Biochemist: The target is a type II toxin-antitoxin system RelE/ParE family toxin from Candidatus Uhrbacteria.

Target sequence: MFQVFISDDAGEFVRSLPKDAREKMKDIFRALQFYPQTKHLRMKKLTGQEVFRIRVGRYRILCEIDGKMCRIDINAINDRKDVYR

Starting nanobody, numbered sequentially: QVQLVESGGALVQPGGSLRLSCAASGFTVSKKNMRWYRQAPGKEREWVAGMYVKNNVISYEDSVKGRFTISRDDARNTVYLQMNSLKPEDTAVYYCNVIIGQLYWGQGTQVTVSS

Structure prediction before any mutation:
Amino acid sequence: MFQVFISDDAGEFVRSLPKDAREKMKDIFRALQFYPQTKHLRMKKLTGQEVFRIRVGRYRILCEIDGKMCRIDINAINDRKDVYR
Amino acid sequence: QVQLVESGGALVQPGGSLRLSCAASGFTVSKKNMRWYRQAPGKEREWVAGMYVKNNVISYEDSVKGRFTISRDDARNTVYLQMNSLKPEDTAVYYCNVIIGQLYWGQGTQVTVSS
């Protein structure tokens, strides 16, 4: 079972979300503990990288997955309008 | 704003050593996950080493383990990759990266190990 670590930046972002979006993010983080059994998630490995993007409505999660250490680091969460971010 | 600048790449003989630097600006390196990647001609970028803030973990790709060491200097806001016992297979452009809202890469520094 994978351990999910939330960066300070990602944690701050989640706390700022409306309640429904915040609860959906928490559900995603719980589901990630069962990686690679995550077919229901819209996950894409970025080409040539150990970084994954997960789409959650208008939001995008960027995370790293280390299979040897069984850890997932949630590095960033942003709005699809990442031009202003 | 966020900027990463790699340096230290050079031509070296097999068995030689190099230290690469990744000078960061716009953020504090000790507070973000920092990673080194490399890309040989015609190949995809491959992960080499990472420093992970949560639980202070350092991890390496198997082929460099024991030969490469990632470290940082907080006063200079710089991450290093010490590369020892270099092999021709280590020839690549080396990049550092960070994720702050989005993925940022440096321009890369060329390492060539030639017999």

Structural biologist: Every structure here is computed, and every effect on binding reflects a model's assessment of the interface rather than a measurement.

Biochemist: What does p.Leu103Ile do in the binder's CDR3?

Structural biologist: It is predicted to be harmless, with no gain, so the starting design remains the running best. Leucine only grazes the target's Leu46, Gln49 and Leu62; isoleucine is similarly peripheral, reaching Val51 instead of Gln49. Elsewhere, binder Asn33 loses its hydrogen bond to target Glu64.

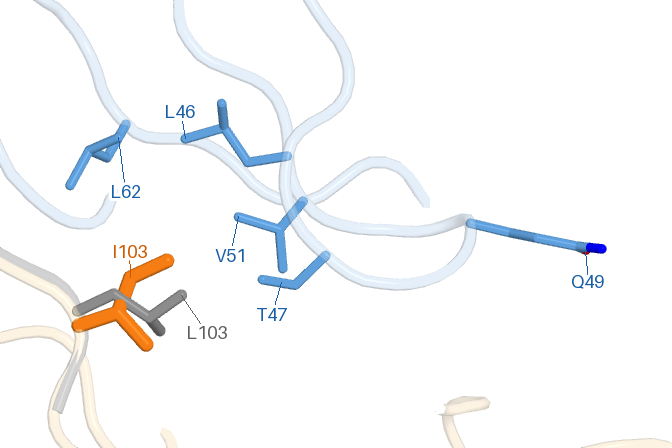
Position 103 in p.Leu103Ile, with the old side chain gray, the new one orange, and target residues including Leu46, Gln49, Val51 and Leu62 blue. Each close-up shows one of several predicted models, with close polar atoms joined by dashes; the text follows the consensus of the predictions, so the two can differ.

Biochemist: And p.Ile99Val, in the same loop?

Structural biologist: The modelled interface deteriorates sharply. Isoleucine rests against the target's Val51, Leu62 and Asn75, a largely hydrophobic strand surface. With valine, the model cannot place the binder reliably. Being one carbon shorter may leave that patch underfilled.

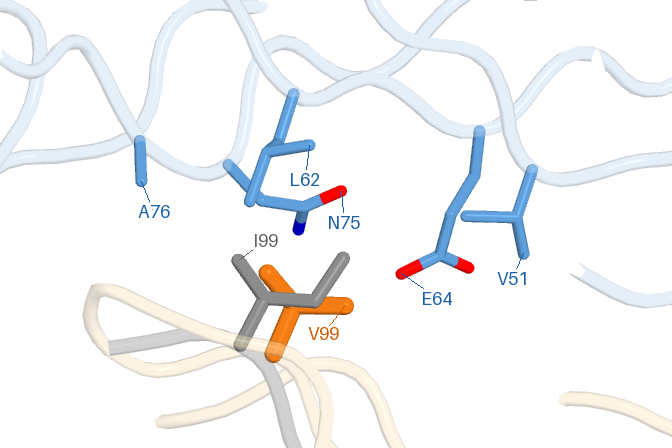
Replacement p.Ile99Val beside target Val51, Leu62 and Asn75.

Biochemist: How does p.Arg35Tyr fare in CDR1?

Structural biologist: It is predicted to be very harmful, leaving no dependable binding arrangement. Arginine lies against the target's Glu64 and forms a salt bridge with it. Tyrosine lacks the positive charge, which probably accounts for the loss.

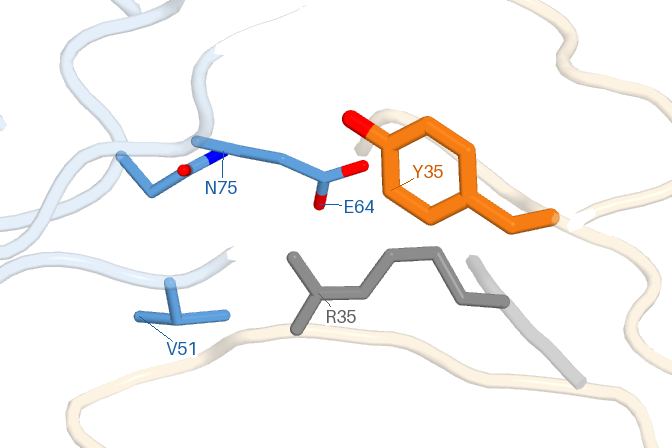
Replacement p.Arg35Tyr near target Val51, Glu64 and Asn75.

Biochemist: What about p.Lys32His, also in CDR1?

Structural biologist: The modelled interface is essentially unchanged, and we keep lysine. Its salt bridge to the target's helical Asp9 gives way to a faint contact from the mostly neutral histidine, so that charge pair seems dispensable.

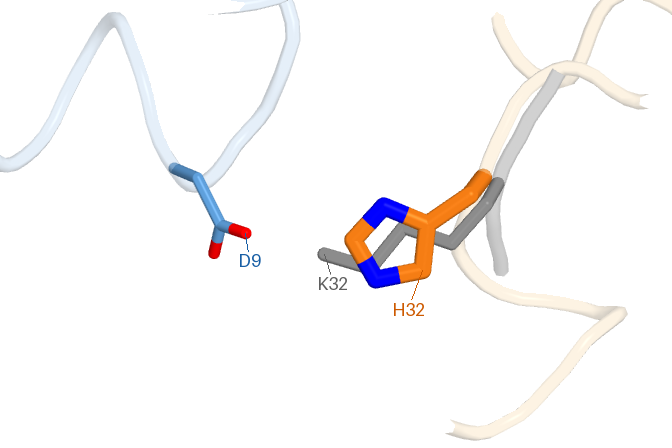
Replacement p.Lys32His next to target Asp9.

Biochemist: Back in CDR3, what comes of p.Ile99Met?

Structural biologist: The modelled interface deteriorates badly, and the binder's placement becomes uncertain. Methionine is hydrophobic, but also flexible and unbranched, so it may not reproduce isoleucine's fit against target Val51, Leu62 and Asn75.

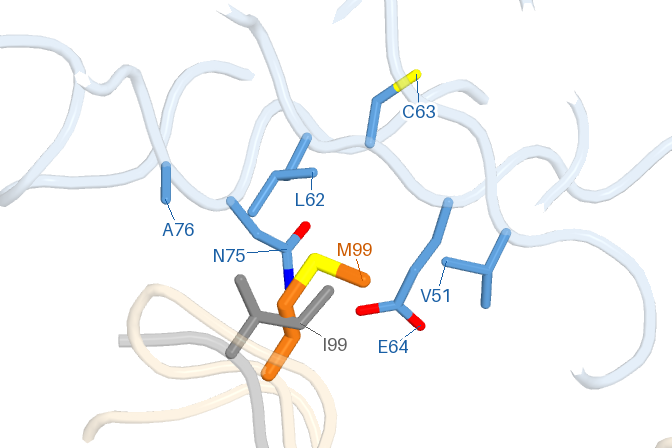
Replacement p.Ile99Met among target Val51, Leu62 and Asn75.

Biochemist: And p.Ile99Leu?

Structural biologist: That is predicted to be very harmful too, again without a trustworthy complex. Leucine has isoleucine's size but branches farther from the backbone, suggesting that this target patch selects for shape as well as volume.

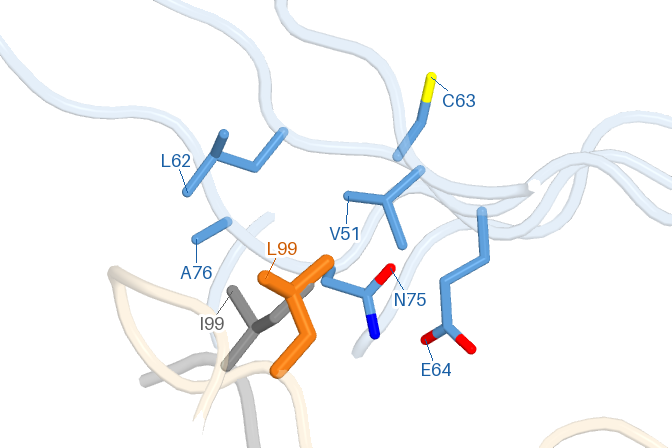
Replacement p.Ile99Leu facing target Val51, Leu62 and Asn75.

Biochemist: Moving to CDR2, what does p.Ser59Glu do?

Structural biologist: The modelled interface deteriorates severely, with no clear docking position. Serine donates a hydrogen bond to the target's Asp66. Glutamate would put a larger, negative group beside that carboxylate, so repulsion and crowding are both plausible.

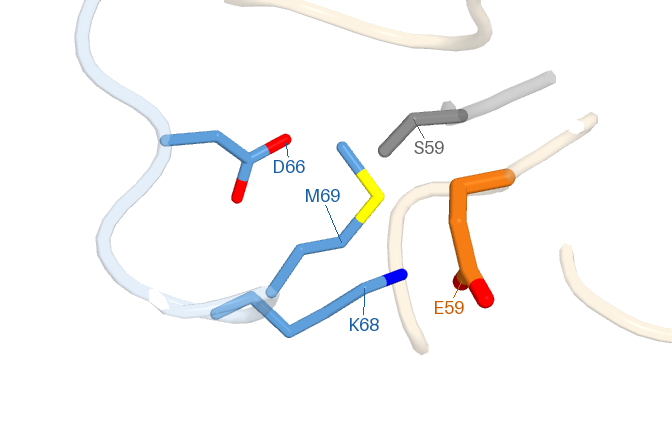
Replacement p.Ser59Glu near target Asp66, Lys68 and Met69.

Biochemist: What happens with p.Tyr52Ile in that loop?

Structural biologist: It is predicted to be strongly harmful, and no convincing complex emerges. Tyrosine only skims the target's Glu64, Arg71 and Asp73, so its contacts hardly explain this. Its ring might support the binder's own loop.

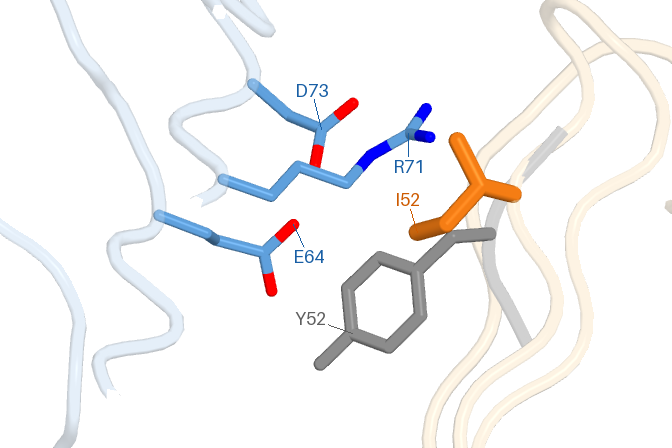
Replacement p.Tyr52Ile beside target Glu64, Arg71 and Asp73.

Biochemist: And p.Tyr52Phe?

Structural biologist: This one is predicted to be harmless, though without benefit, so tyrosine stays. Phenylalanine settles against target Arg71, while binder Asn33 loses its hydrogen bond to target Glu64. Taken with isoleucine, this suggests the ring matters more here than the hydroxyl.

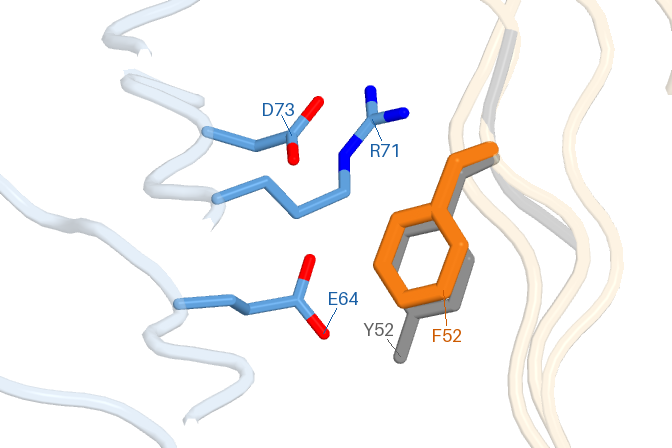
Replacement p.Tyr52Phe near target Glu64, Arg71 and Asp73.

Biochemist: How about p.Gly101Asp in CDR3?

Structural biologist: The modelled interface holds steady, and the replacement is not kept. Both residues hydrogen-bond to the target's Asn78 through their backbone, which probably explains why adding a side chain matters little.

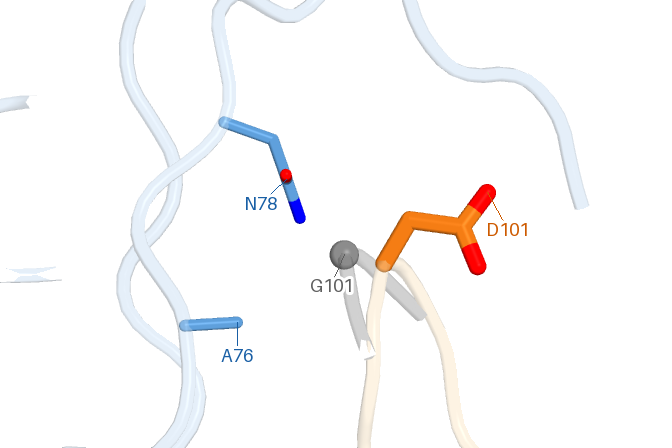
Replacement p.Gly101Asp next to target Ala76 and Asn78.

Biochemist: What is the effect of p.Val57Ile in CDR2?

Structural biologist: It is predicted to be very harmful. Valine nestles against the target's Met69 and Arg71, whereas isoleucine leaves the binder without a reliable position. There may be no room for the extra carbon.

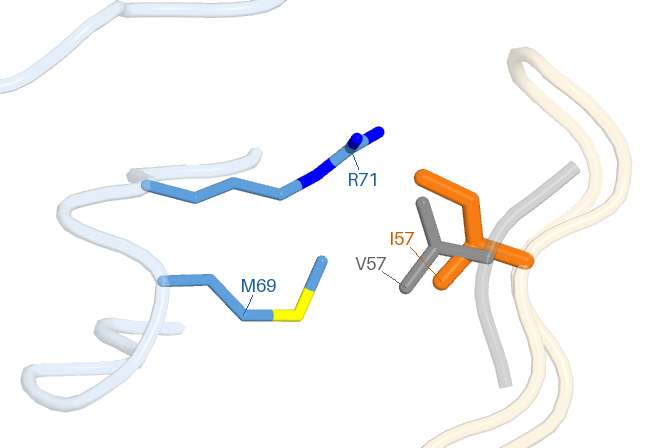
Replacement p.Val57Ile beside target Met69 and Arg71.

Biochemist: And p.Leu103Gly in CDR3?

Structural biologist: The modelled interface deteriorates greatly, leaving the docking unresolved. Leucine's light contacts with target Leu46, Gln49 and Leu62 seem too slight to explain that. Glycine may loosen the loop that also carries the binder's Ile99.

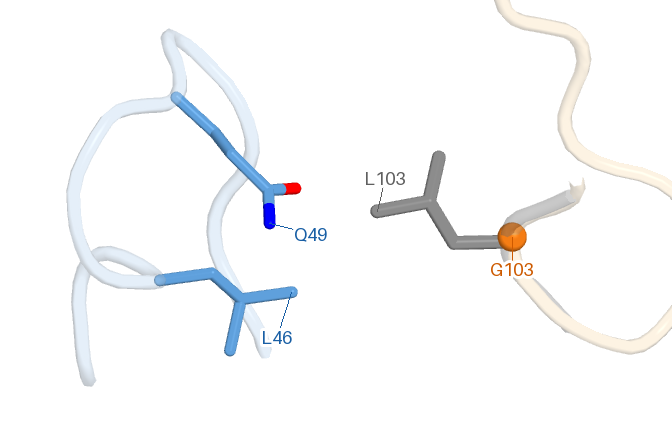
Replacement p.Leu103Gly laid onto the earlier design's pose, near target Leu46 and Gln49.

Biochemist: What does p.Asn55Glu bring to CDR2?

Structural biologist: The modelled interface improves, making this the running best. Both side chains lie against the target's Phe5, so the contacts leave the gain unexplained. A negative charge might suit nearby target Arg71, although no salt bridge appears.

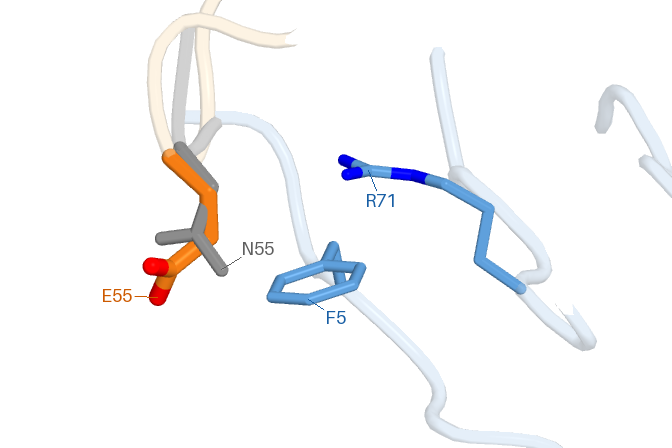
Replacement p.Asn55Glu near target Phe5 and Arg71.

Biochemist: With Glu55 in place, how does its neighbor respond to p.Lys54Arg?

Structural biologist: That is predicted to be harmful, so lysine stays. Arginine keeps the contact with target Phe5, the salt bridge to Asp8 and the backbone hydrogen bond to Arg71. It adds a hydrogen bond to the target's Ile6 backbone but stops lying against Ser7. Its broader tip may fit less well despite the matching charge.

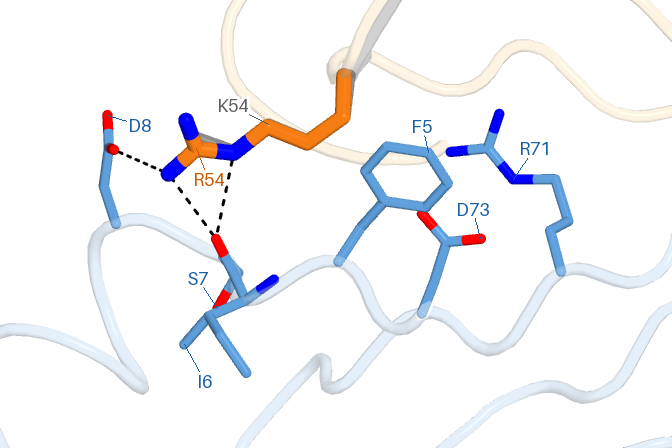
Replacement p.Lys54Arg among target Phe5, Ile6, Ser7, Asp8 and Arg71.

Biochemist: Returning to CDR1, what about p.Lys32Tyr?

Structural biologist: It is predicted to be helpful and joins Glu55 in the running best. In place of lysine's salt bridge, tyrosine both hydrogen-bonds to target Asp9 and rests against it. The binder's Tyr52 also gains a hydrogen bond to target Asp66 and close contact with Asp66 and Asp73, so some benefit may be indirect.

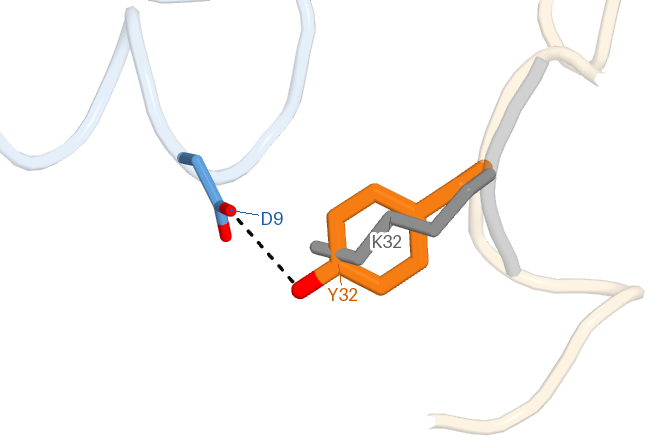
Replacement p.Lys32Tyr next to target Asp9.

Biochemist: What does p.Leu103Ile do on this background?

Structural biologist: This time the modelled interface improves, and Ile103 is carried forward. It still only brushes the target's Leu46, Gln49 and Leu62, plus Val51. However, the binder's framework Glu44 and Arg45 now hydrogen-bond to the backbone of target Gly48, with Glu44 also lying against it. Binder Asn33 loses its bond to target Glu64, and binder Tyr52 its close contact with target Asp73. A small shift in seating may explain why this replacement depends on its background.

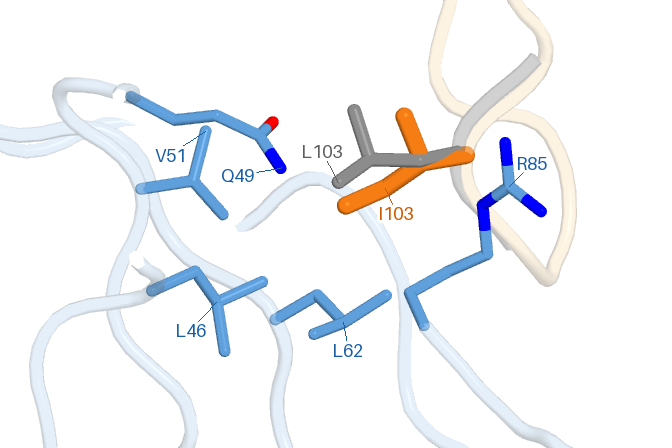
Replacement p.Leu103Ile near target Leu46, Gln49, Val51 and Leu62.

Biochemist: How does p.Glu55Leu fare in CDR2?

Structural biologist: The modelled interface deteriorates sharply, although leucine still lies against target Phe5. Binder Tyr52 loses its hold on target Asp66, and new hydrogen bonds from binder Asn33 to target Asn75 and from the binder's Tyr60 backbone to target Lys68 do not compensate. Since glutamate outperforms both asparagine and leucine, its charge may matter.

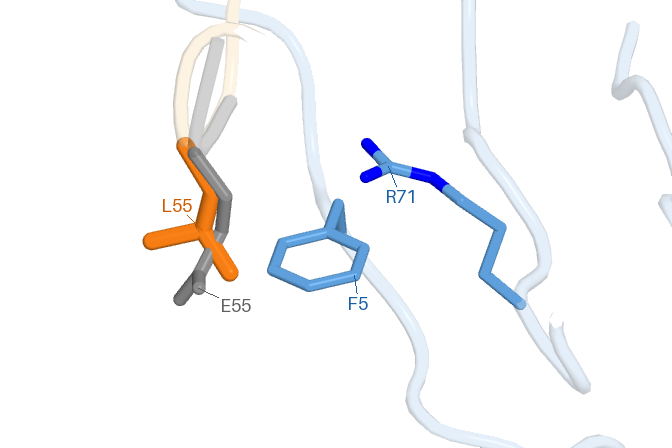
Replacement p.Glu55Leu beside target Phe5 and Arg71.

Biochemist: And p.Ile99Leu in the present running best?

Structural biologist: It is again predicted to be very harmful. Leucine does contact target Val51, Leu62 and Asn75 here, and binder Asn33 re-engages target Glu64, but binder Glu44 and Arg45 let go of target Gly48. The different branching may alter how the whole nanobody sits.

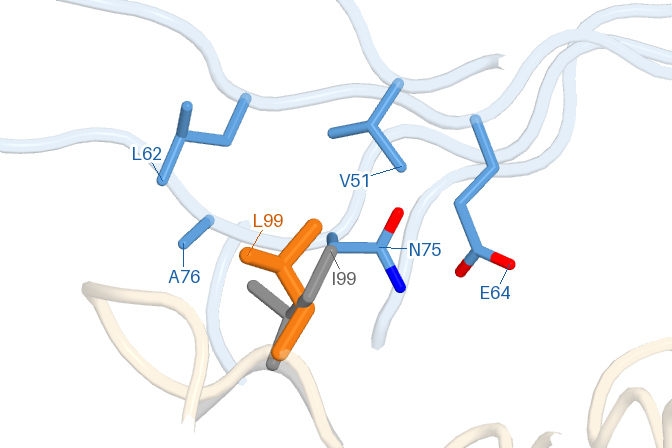
Replacement p.Ile99Leu against target Val51, Leu62 and Asn75.

Biochemist: What comes of p.Tyr32Thr in CDR1?

Structural biologist: The modelled interface deteriorates, so tyrosine stays. Threonine makes no lasting target contact, probably being too short to reach Asp9. Binder Tyr52 trades target Asp66 for a hydrogen bond to Glu64, binder Asn33 switches from target Asp73 to Asn75, and binder Arg35 also bonds to Asn75, without making up the loss.

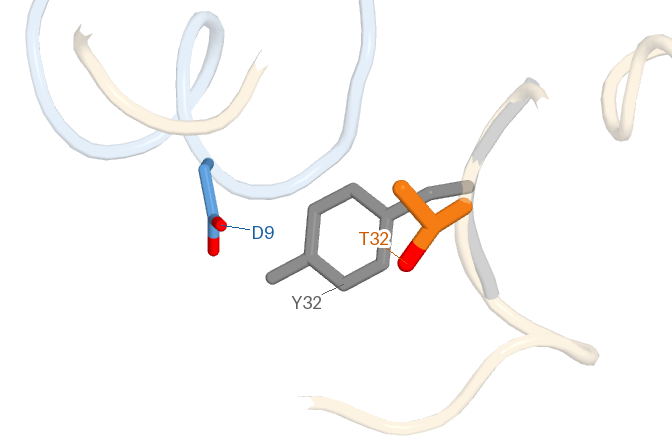
Replacement p.Tyr32Thr near target Asp9.

Biochemist: Which design is best overall?

Structural biologist: The one carrying p.Lys32Tyr+p.Asn55Glu+p.Leu103Ile. Its modelled interface is confidently predicted and improves greatly on the start.

Final sequence: QVQLVESGGALVQPGGSLRLSCAASGFTVSKYNMRWYRQAPGKEREWVAGMYVKENVISYEDSVKGRFTISRDDARNTVYLQMNSLKPEDTAVYYCNVIIGQIYWGQGTQVTVSS

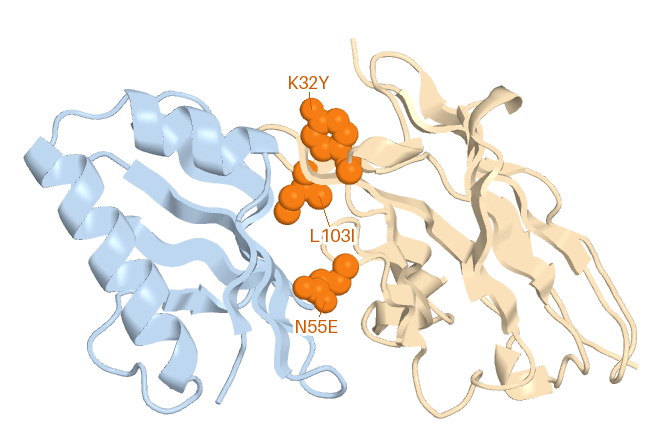
The whole final complex, with the target pale blue, the binder pale orange, and side chains that differ from the start as orange spheres.

Biochemist: So what does this target want from a binder?

Structural biologist: The predictions favor precise shapes against its strands: isoleucine at binder position 99 for target Val51, Leu62 and Asn75, and valine at 57 for target Met69. Its acidic residues suit the binder's Arg35 at Glu64, Lys54 at Asp8, Tyr32 at Asp9, and a small hydrogen-bond donor, Ser59, at Asp66.

They also favor an aromatic ring at binder position 52, glutamate at 55 beside target Phe5, and isoleucine at 103 once Tyr32 and Glu55 are present. Position 101 works through its backbone and tolerates aspartate. The binder's framework Tyr37, Glu44, Arg45, Trp47 and Trp105 cover the target's Gly48 to Glu50 loop, though none is varied here.

In the binder, the predictions argue against valine, leucine or methionine at 99, tyrosine at 35, glutamate at 59, isoleucine at 52 or 57, leucine at 55 and glycine at 103. Arginine at 54 and threonine at 32 cost less, but are also worth avoiding.